Designing a helical minibinder against a bacterial glutaredoxin

The site on this bacterial glutaredoxin poses a mixed chemical problem: aromatic rings and prolines, many of them on loops, lie alongside arginines and an aspartate. A binder has to cover the nonpolar surface while accommodating the charges around it. Every structure here, and every gain, loss or lack of change in binding, is a computational estimate rather than a measurement.

Target sequence: MNSPAIPLSEAARVELVTSPGCHFCGHAREVLDRVATDVPLEVTEVDLDSPAGRAALARWRVPFPPILLVNGALFGYGRISERKLRAVLAGKGD

Starting binder sequence: NIRRRLRRMIRRAKRMLRRAKHWIIMATIEYYRKLARLAAGDGEDEEEEKEDIRDLRIFIISTKRNYRRLKRLLRILKRMLAQ

Predicted complex (target, then binder):
Amino acid sequence: MNSPAIPLSEAARVELVTSPGCHFCGHAREVLDRVATDVPLEVTEVDLDSPAGRAALARWRVPFPPILLVNGALFGYGRISERKLRAVLAGKGD
Amino acid sequence: NIRRRLRRMIRRAKRMLRRAKHWIIMATIEYYRKLARLAAGDGEDEEEEKEDIRDLRIFIISTKRNYRRLKRLLRILKRMLAQ
Repeated sequence: MNSPAIPLSEAARVELVTSPGCHFCGHAREVLDRVATDVPLEVTEVDLDSPAGRAALARWRVPFPPILLVNGALFGYGRISERKLRAVLAGKGD
Repeated sequence: NIRRRLRRMIRRAKRMLRRAKHWIIMATIEYYRKLARLAAGDGEDEEEEKEDIRDLRIFIISTKRNYRRLKRLLRILKRMLAQ
């Protein structure tokens, strides 16, 4: 519940840019599901063929999907490392 | 119109084929770059690098399989349009 109460810590905004037939996209979803069990996340999935997805591809110039953005900054692409994601979120969460 | 719909499906399949081919090429380049890095012993996280390499190989294989499926679909659509 966003209002009227503010949570103790705000969730990290995560954008996952995906495409149909993308092997790594399933892996990325699994990583995010696991991390979300103990780190507050607001996950938005964006289709690579959407205007937002095309803009992300153009801006970050990654070689293949998915693209993972954390609080608007590029975290990584392709195979998403749970260890590295947790390290970044720990530095930005608390 | 059935013919107009078939032409749209063909255009979409061709786009998906080009995209899949690009991903295969880029992933293959990254795969060999990671192999070279591992062989040079340049890495603190050797086990994670091996996992990355293994999964990247799976990505390449699965994307090639998808590419072949799309080629078969395109052939079928073109045959239907010719009728």

The 83-residue binder presents two helices to the site. Each step makes one mutation in the best design so far, and only improvements are carried forward.

Step 1. The mutation p.Ala27Leu enlarges a residue in the binder's first helix that rests against target Phe64. In this variant, the predicted hold on the target is essentially unchanged. Leucine still meets Phe64, and binder Phe59 picks up target Cys22, but binder Glu30 and Glu48 lose polar contacts. The extra bulk seems to bring no net benefit, so alanine stays.

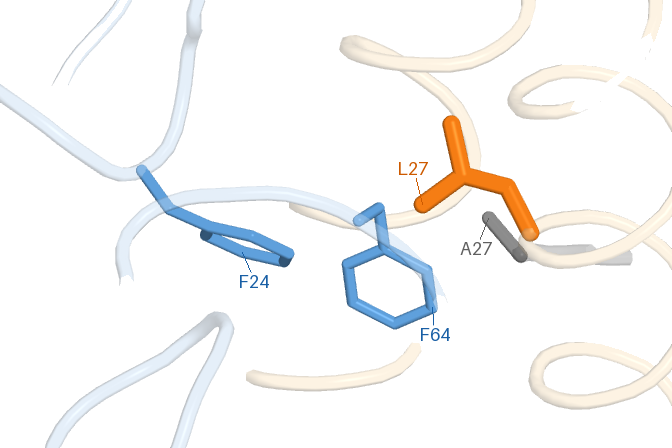
The p.Ala27Leu mutation near target Phe24 and Phe64, with the old side chain gray, the new one orange and target residues blue. These views use one predicted model apiece and draw its polar contacts as dashes; the text goes by what most predictions agree on, which may be fewer bonds.

Step 2. Binder Glu30, also in the first helix, lies against target Phe64 and Tyr77 and hydrogen-bonds to the tyrosine. Introduced into the starting design, p.Glu30Leu produces a predicted loss in binding. Leucine keeps only nonpolar contact with Tyr77, and the binder's Asp45 and Glu48 lose links to target Arg83 and Ser81, respectively. A purely greasy side chain probably cannot replace one that both packs and hydrogen-bonds.

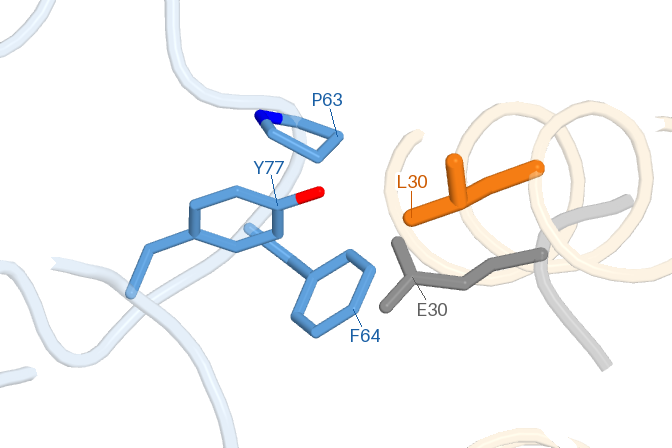
The p.Glu30Leu mutation with target Pro63, Phe64 and Tyr77.

Step 3. In the binder's second helix, p.Phe59Ile replaces a ring nestled against target His23, Phe24 and Phe64. In the model, the variant seems to bind about as strongly as the best design so far. Isoleucine loses His23 but reaches both phenylalanines, which may suffice in this setting. Phe59 is retained.

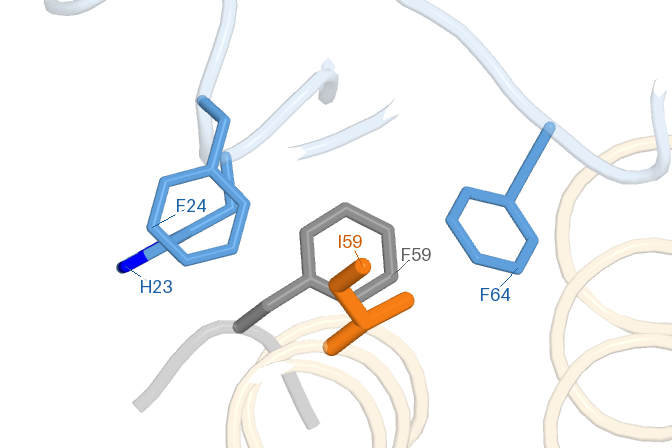
The p.Phe59Ile mutation with target His23, Phe24 and Phe64.

Step 4. Next door, binder Ile58 leans on target His23. With p.Ile58Leu, the binder is predicted to bind less readily. Leucine only grazes the histidine. The two side chains are isomers, so the likely issue is shape: branching at the beta carbon appears to fit this ring better.

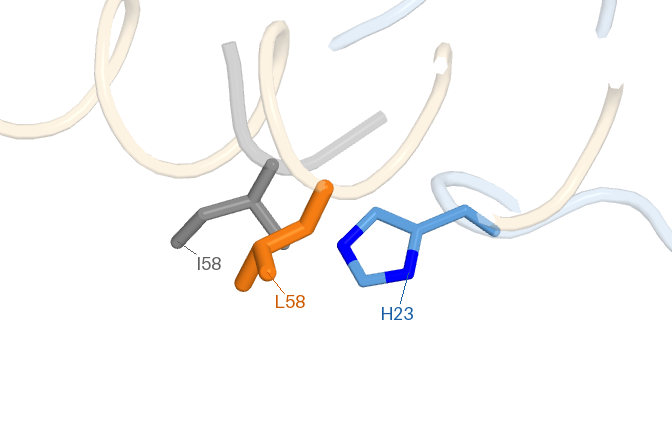
The p.Ile58Leu mutation beside target His23.

Step 5. Glu48, in the binder's second helix, hydrogen-bonds to target Ser81 and forms a salt bridge with Arg83. Introducing p.Glu48Thr is expected to lower binding sharply. The complex cannot be placed reliably, leaving the new contacts unknown. Threonine is short and neutral, so it plausibly lacks both the reach and the charge needed here.

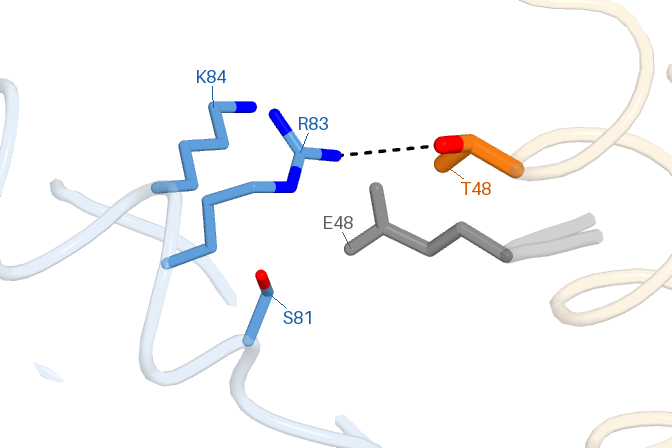
The p.Glu48Thr mutation with target Ser81, Arg83 and Lys84.

Step 6. The mutation p.Glu30Asp shortens the binder acid that contacts target Phe64 and Tyr77. The modelled hold on the target is weaker. Aspartate merely brushes Phe64 and makes no hydrogen bond to Tyr77, suggesting that the charge is insufficient without glutamate's extra methylene.

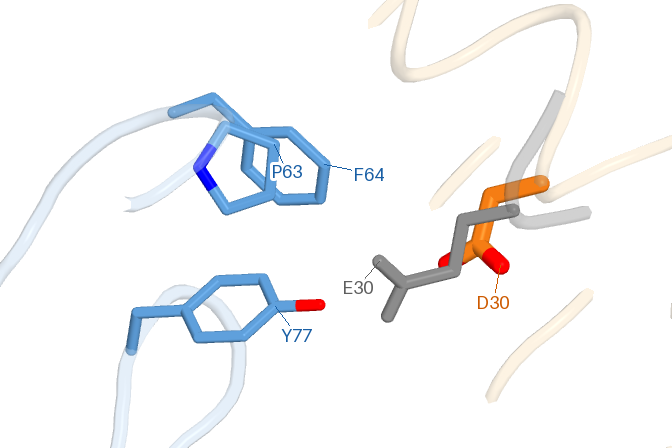
The p.Glu30Asp mutation with target Pro63, Phe64 and Tyr77.

Step 7. With p.Glu48Gln, an amide replaces the binder carboxylate that engages target Ser81 and Arg83. This produces a computed loss in binding. Again there is no trustworthy arrangement to inspect. Since glutamine preserves length and can still hydrogen-bond, the missing negative charge is the likely cause.

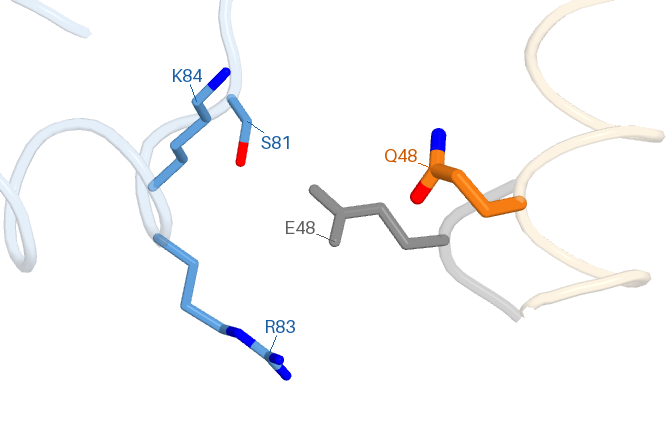
The p.Glu48Gln mutation with target Ser81, Arg83 and Lys84.

Step 8. The mutation p.Glu30Lys reverses the binder's charge beside target Phe64 and Tyr77. This variant is predicted to bind less strongly than the best design so far. Lysine preserves the packing against Phe64 and a hydrogen bond to Tyr77, but no longer lies against the tyrosine, and binder Glu48 loses its bond to target Ser81. A hydrogen bond to Tyr77 is apparently not the whole requirement.

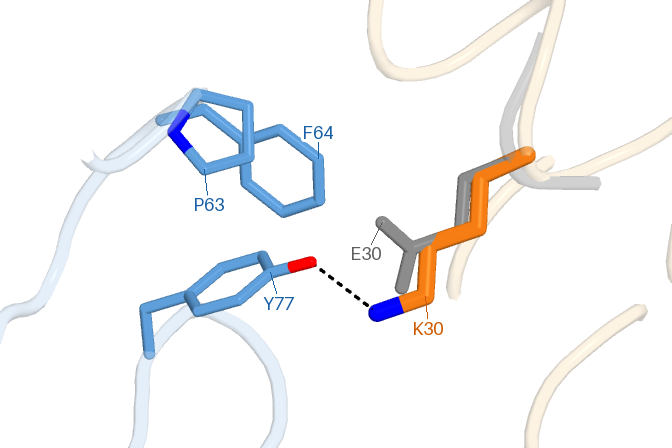
The p.Glu30Lys mutation with target Pro63, Phe64 and Tyr77.

Step 9. Binder Phe59 sits against target His23, Phe24 and Phe64. Carrying p.Phe59Leu, the design binds less readily in the calculation. Leucine touches the same residues, yet more distant contacts lapse, including the salt bridge from binder Asp52 to target Arg79. As isoleucine is tolerated in this background, altered seating of the helix is a likelier explanation than lost aromaticity alone.

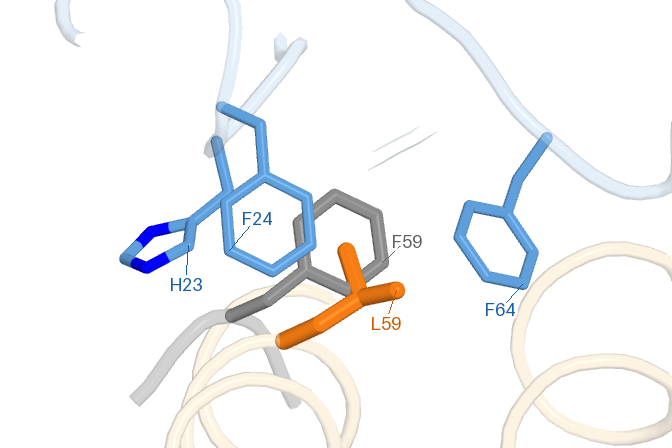
The p.Phe59Leu mutation with target His23, Phe24 and Phe64.

Step 10. Leu56, in the binder's second helix, covers target Phe24 and Phe64. Introducing p.Leu56Glu is predicted to lower binding. Glutamate retains only Phe64, and binder Phe59 slips off target His23. Stripping water from a carboxylate beside nonpolar rings is costly, which probably adds to the lost packing.

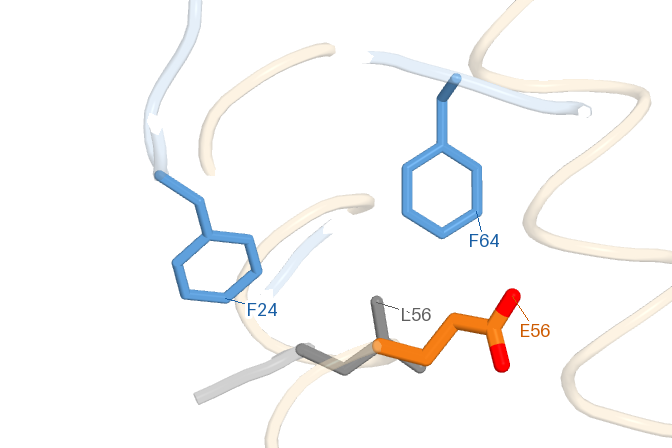
The p.Leu56Glu mutation with target Phe24 and Phe64.

Step 11. Met16, in the binder's first helix, has no consistent contact with the target. In the p.Met16Phe variant, the predicted hold is stronger, and this becomes the best design so far. The ring only skims target Ser19, but binder Arg15 gains a salt bridge to target Asp49, and binder Asn66 hydrogen-bonds to the backbone of target Gly21. The benefit may be indirect, a resettling of the helices that outweighs binder Arg19 moving near the like-charged target Arg54.

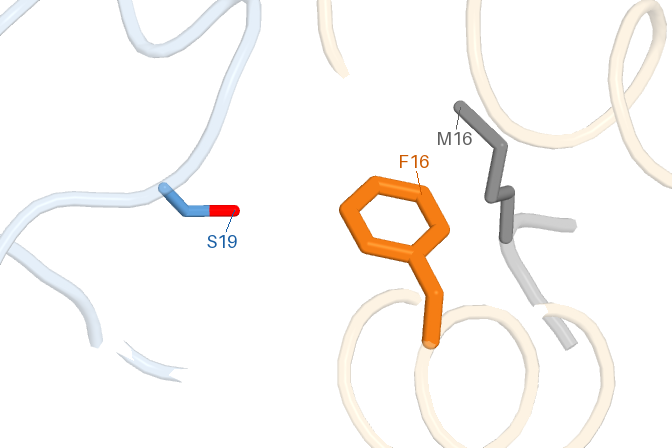
The p.Met16Phe mutation beside target Ser19.

Step 12. With Phe16 in place, binder Glu30 touches target Phe64 and hydrogen-bonds to Tyr77. Introduced into this design, p.Glu30Met produces a large predicted loss in binding. Methionine contacts both rings but makes no hydrogen bond, so length and packing seem unable to substitute for the carboxylate.

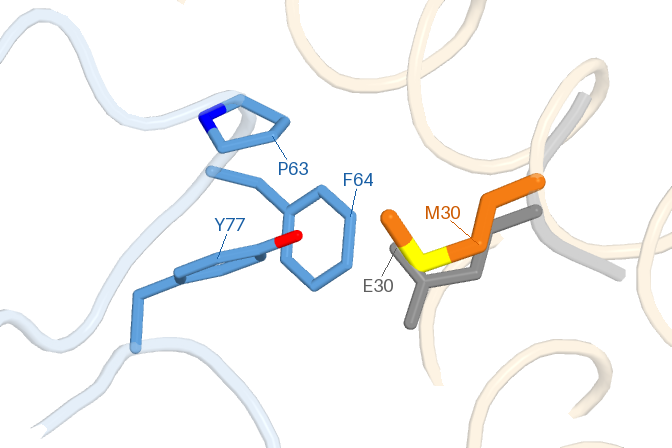
The p.Glu30Met mutation with target Pro63, Phe64 and Tyr77.

Step 13. The mutation p.Phe59Ile returns in the Phe16 binder, removing the ring that meets target His23, Phe24 and Phe64. In the model, it seems to bind far less strongly than the best design so far. No dependable structure emerges, so contacts cannot explain the drop. The contrast with step 3 suggests that tolerance of a mutation depends on the rest of the binder.

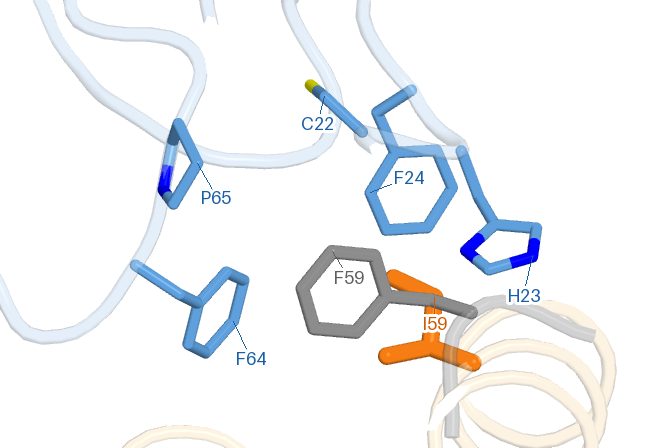
The p.Phe59Ile mutation with target Cys22, His23, Phe24, Phe64 and Pro65.

Step 14. Arg19, in the binder's first helix, pairs with target Asp49 while lying close to target Arg54. With p.Arg19Lys, the design is expected to bind less readily. Lysine keeps the salt bridge and avoids Arg54, but binder Arg12 and Arg15 lose their own bridges to Asp49. The broad guanidinium group may help organize this charged cluster.

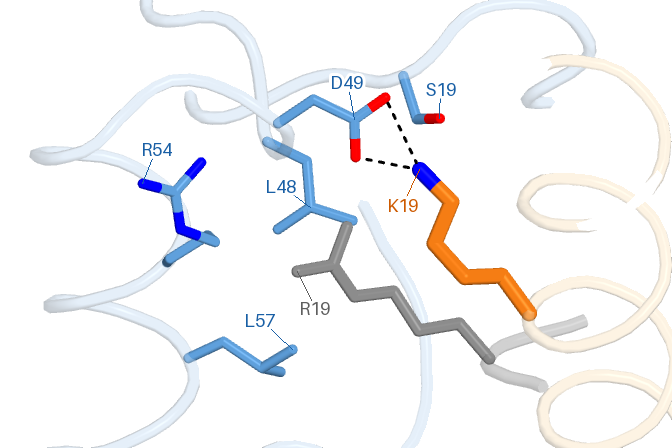
The p.Arg19Lys mutation with target residues including Asp49 and Arg54.

Step 15. One turn along, binder Trp23 spreads across target Ser19, Leu48, Phe64 and Pro65. Introducing p.Trp23Leu lowers predicted binding greatly. Leucine scarcely reaches Phe64, and binder Arg12 and Arg15 release target Asp49. New contacts around target Ser81 and Arg83 do not compensate, probably because leucine cannot span the surface that the indole covers.

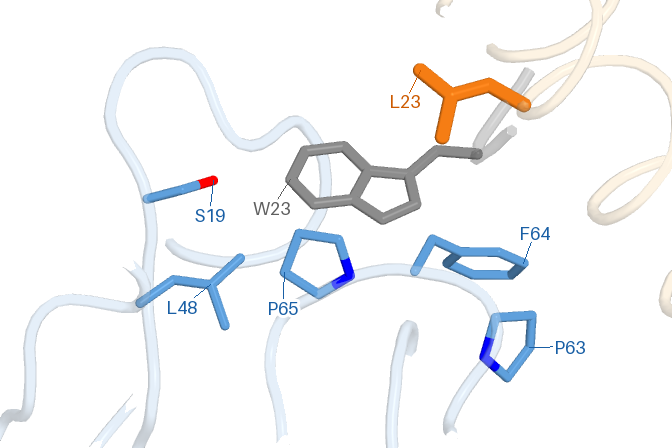
The p.Trp23Leu mutation with target Ser19, Leu48, Pro63, Phe64 and Pro65.

Step 16. The mutation p.Ile58Leu is now made in the Phe16 binder, at the residue resting on target His23. The computed hold is much weaker. Leucine again makes only glancing contact, and binder Leu56 loses target Phe24, although binder Phe16 and Ser62 gain target Pro20 and His23, respectively. Both tests point to a preference for isoleucine's shape.

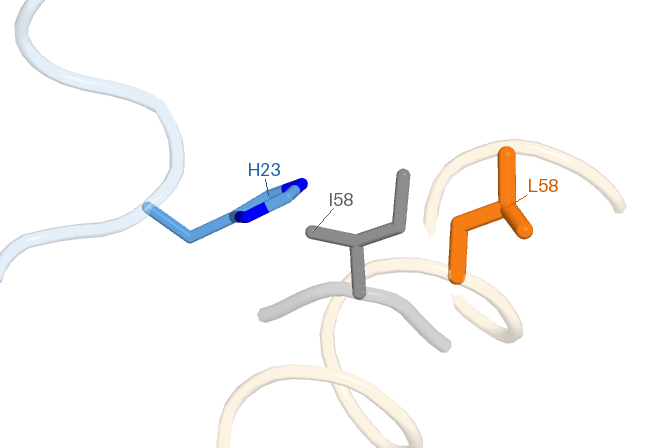
The p.Ile58Leu mutation beside target His23.

Step 17. Binder Glu30 still lies against target Phe64 and bonds to Tyr77. Introduced into the best design so far, p.Glu30Asp produces a predicted loss in binding. This time aspartate keeps the hydrogen bond but leaves Phe64, while binder Arg12 and Arg15 lose target Asp49. The shorter acid may reach the tyrosine only at the expense of contacts elsewhere.

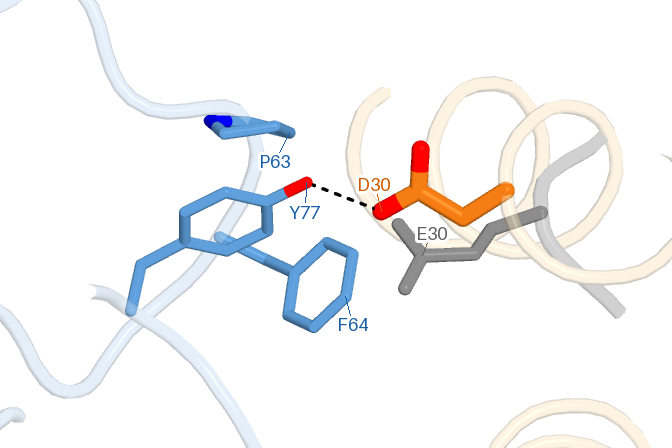
The p.Glu30Asp mutation with target Pro63, Phe64 and Tyr77.

Step 18. Asp55, in the binder's second helix, presses against target Phe24 and Arg79 and forms a salt bridge with the arginine. The p.Asp55Gly variant is predicted to bind far more strongly than the best design so far, and it is kept. Glycine hardly touches target His23 and Phe24. Binder Glu51 loses its bridge to Arg79, but binder Glu48 gains a salt bridge and a backbone hydrogen bond to that arginine, and binder Glu30 settles against target Tyr77. Removing a carboxylate from beside an aromatic ring may relieve crowding and a desolvation cost, enough to outweigh glycine's poor helix propensity.

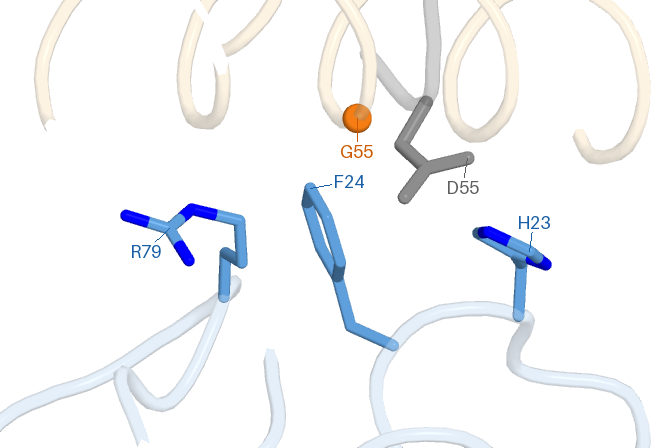
The p.Asp55Gly mutation with target His23, Phe24 and Arg79.

The best design overall is p.Met16Phe/p.Asp55Gly, predicted to bind far better than the start, with a confidently modelled interface.

Final binder sequence: NIRRRLRRMIRRAKRFLRRAKHWIIMATIEYYRKLARLAAGDGEDEEEEKEDIRGLRIFIISTKRNYRRLKRLLRILKRMLAQ

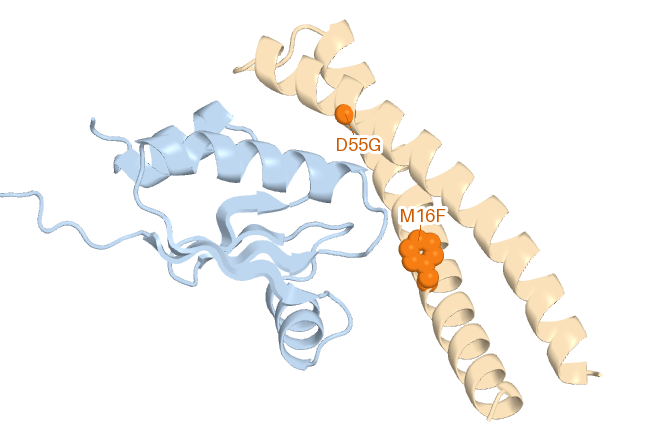
The final complex, with the target pale blue, the binder pale orange and the p.Met16Phe/p.Asp55Gly changes as orange spheres.

The predictions favor a binder that covers target Phe24 and Phe64 with well-fitted nonpolar side chains. On the binder, that means a broad tryptophan at 23, leucine at 56 and phenylalanine at 59, with isoleucine at 58 against target His23. Alanine suffices at 27. Around this core, they favor binder Glu30 reaching target Tyr77, binder Arg19 facing target Asp49, and a long acid at binder position 48 for target Arg79, Ser81 and Arg83.

They also favor phenylalanine at binder position 16 and glycine at 55, both apparently acting through contacts made elsewhere. The things to avoid are shortening, neutralizing or reversing the key glutamates, shrinking the aromatic anchors, and placing an acid against target Phe24, even one that makes a salt bridge.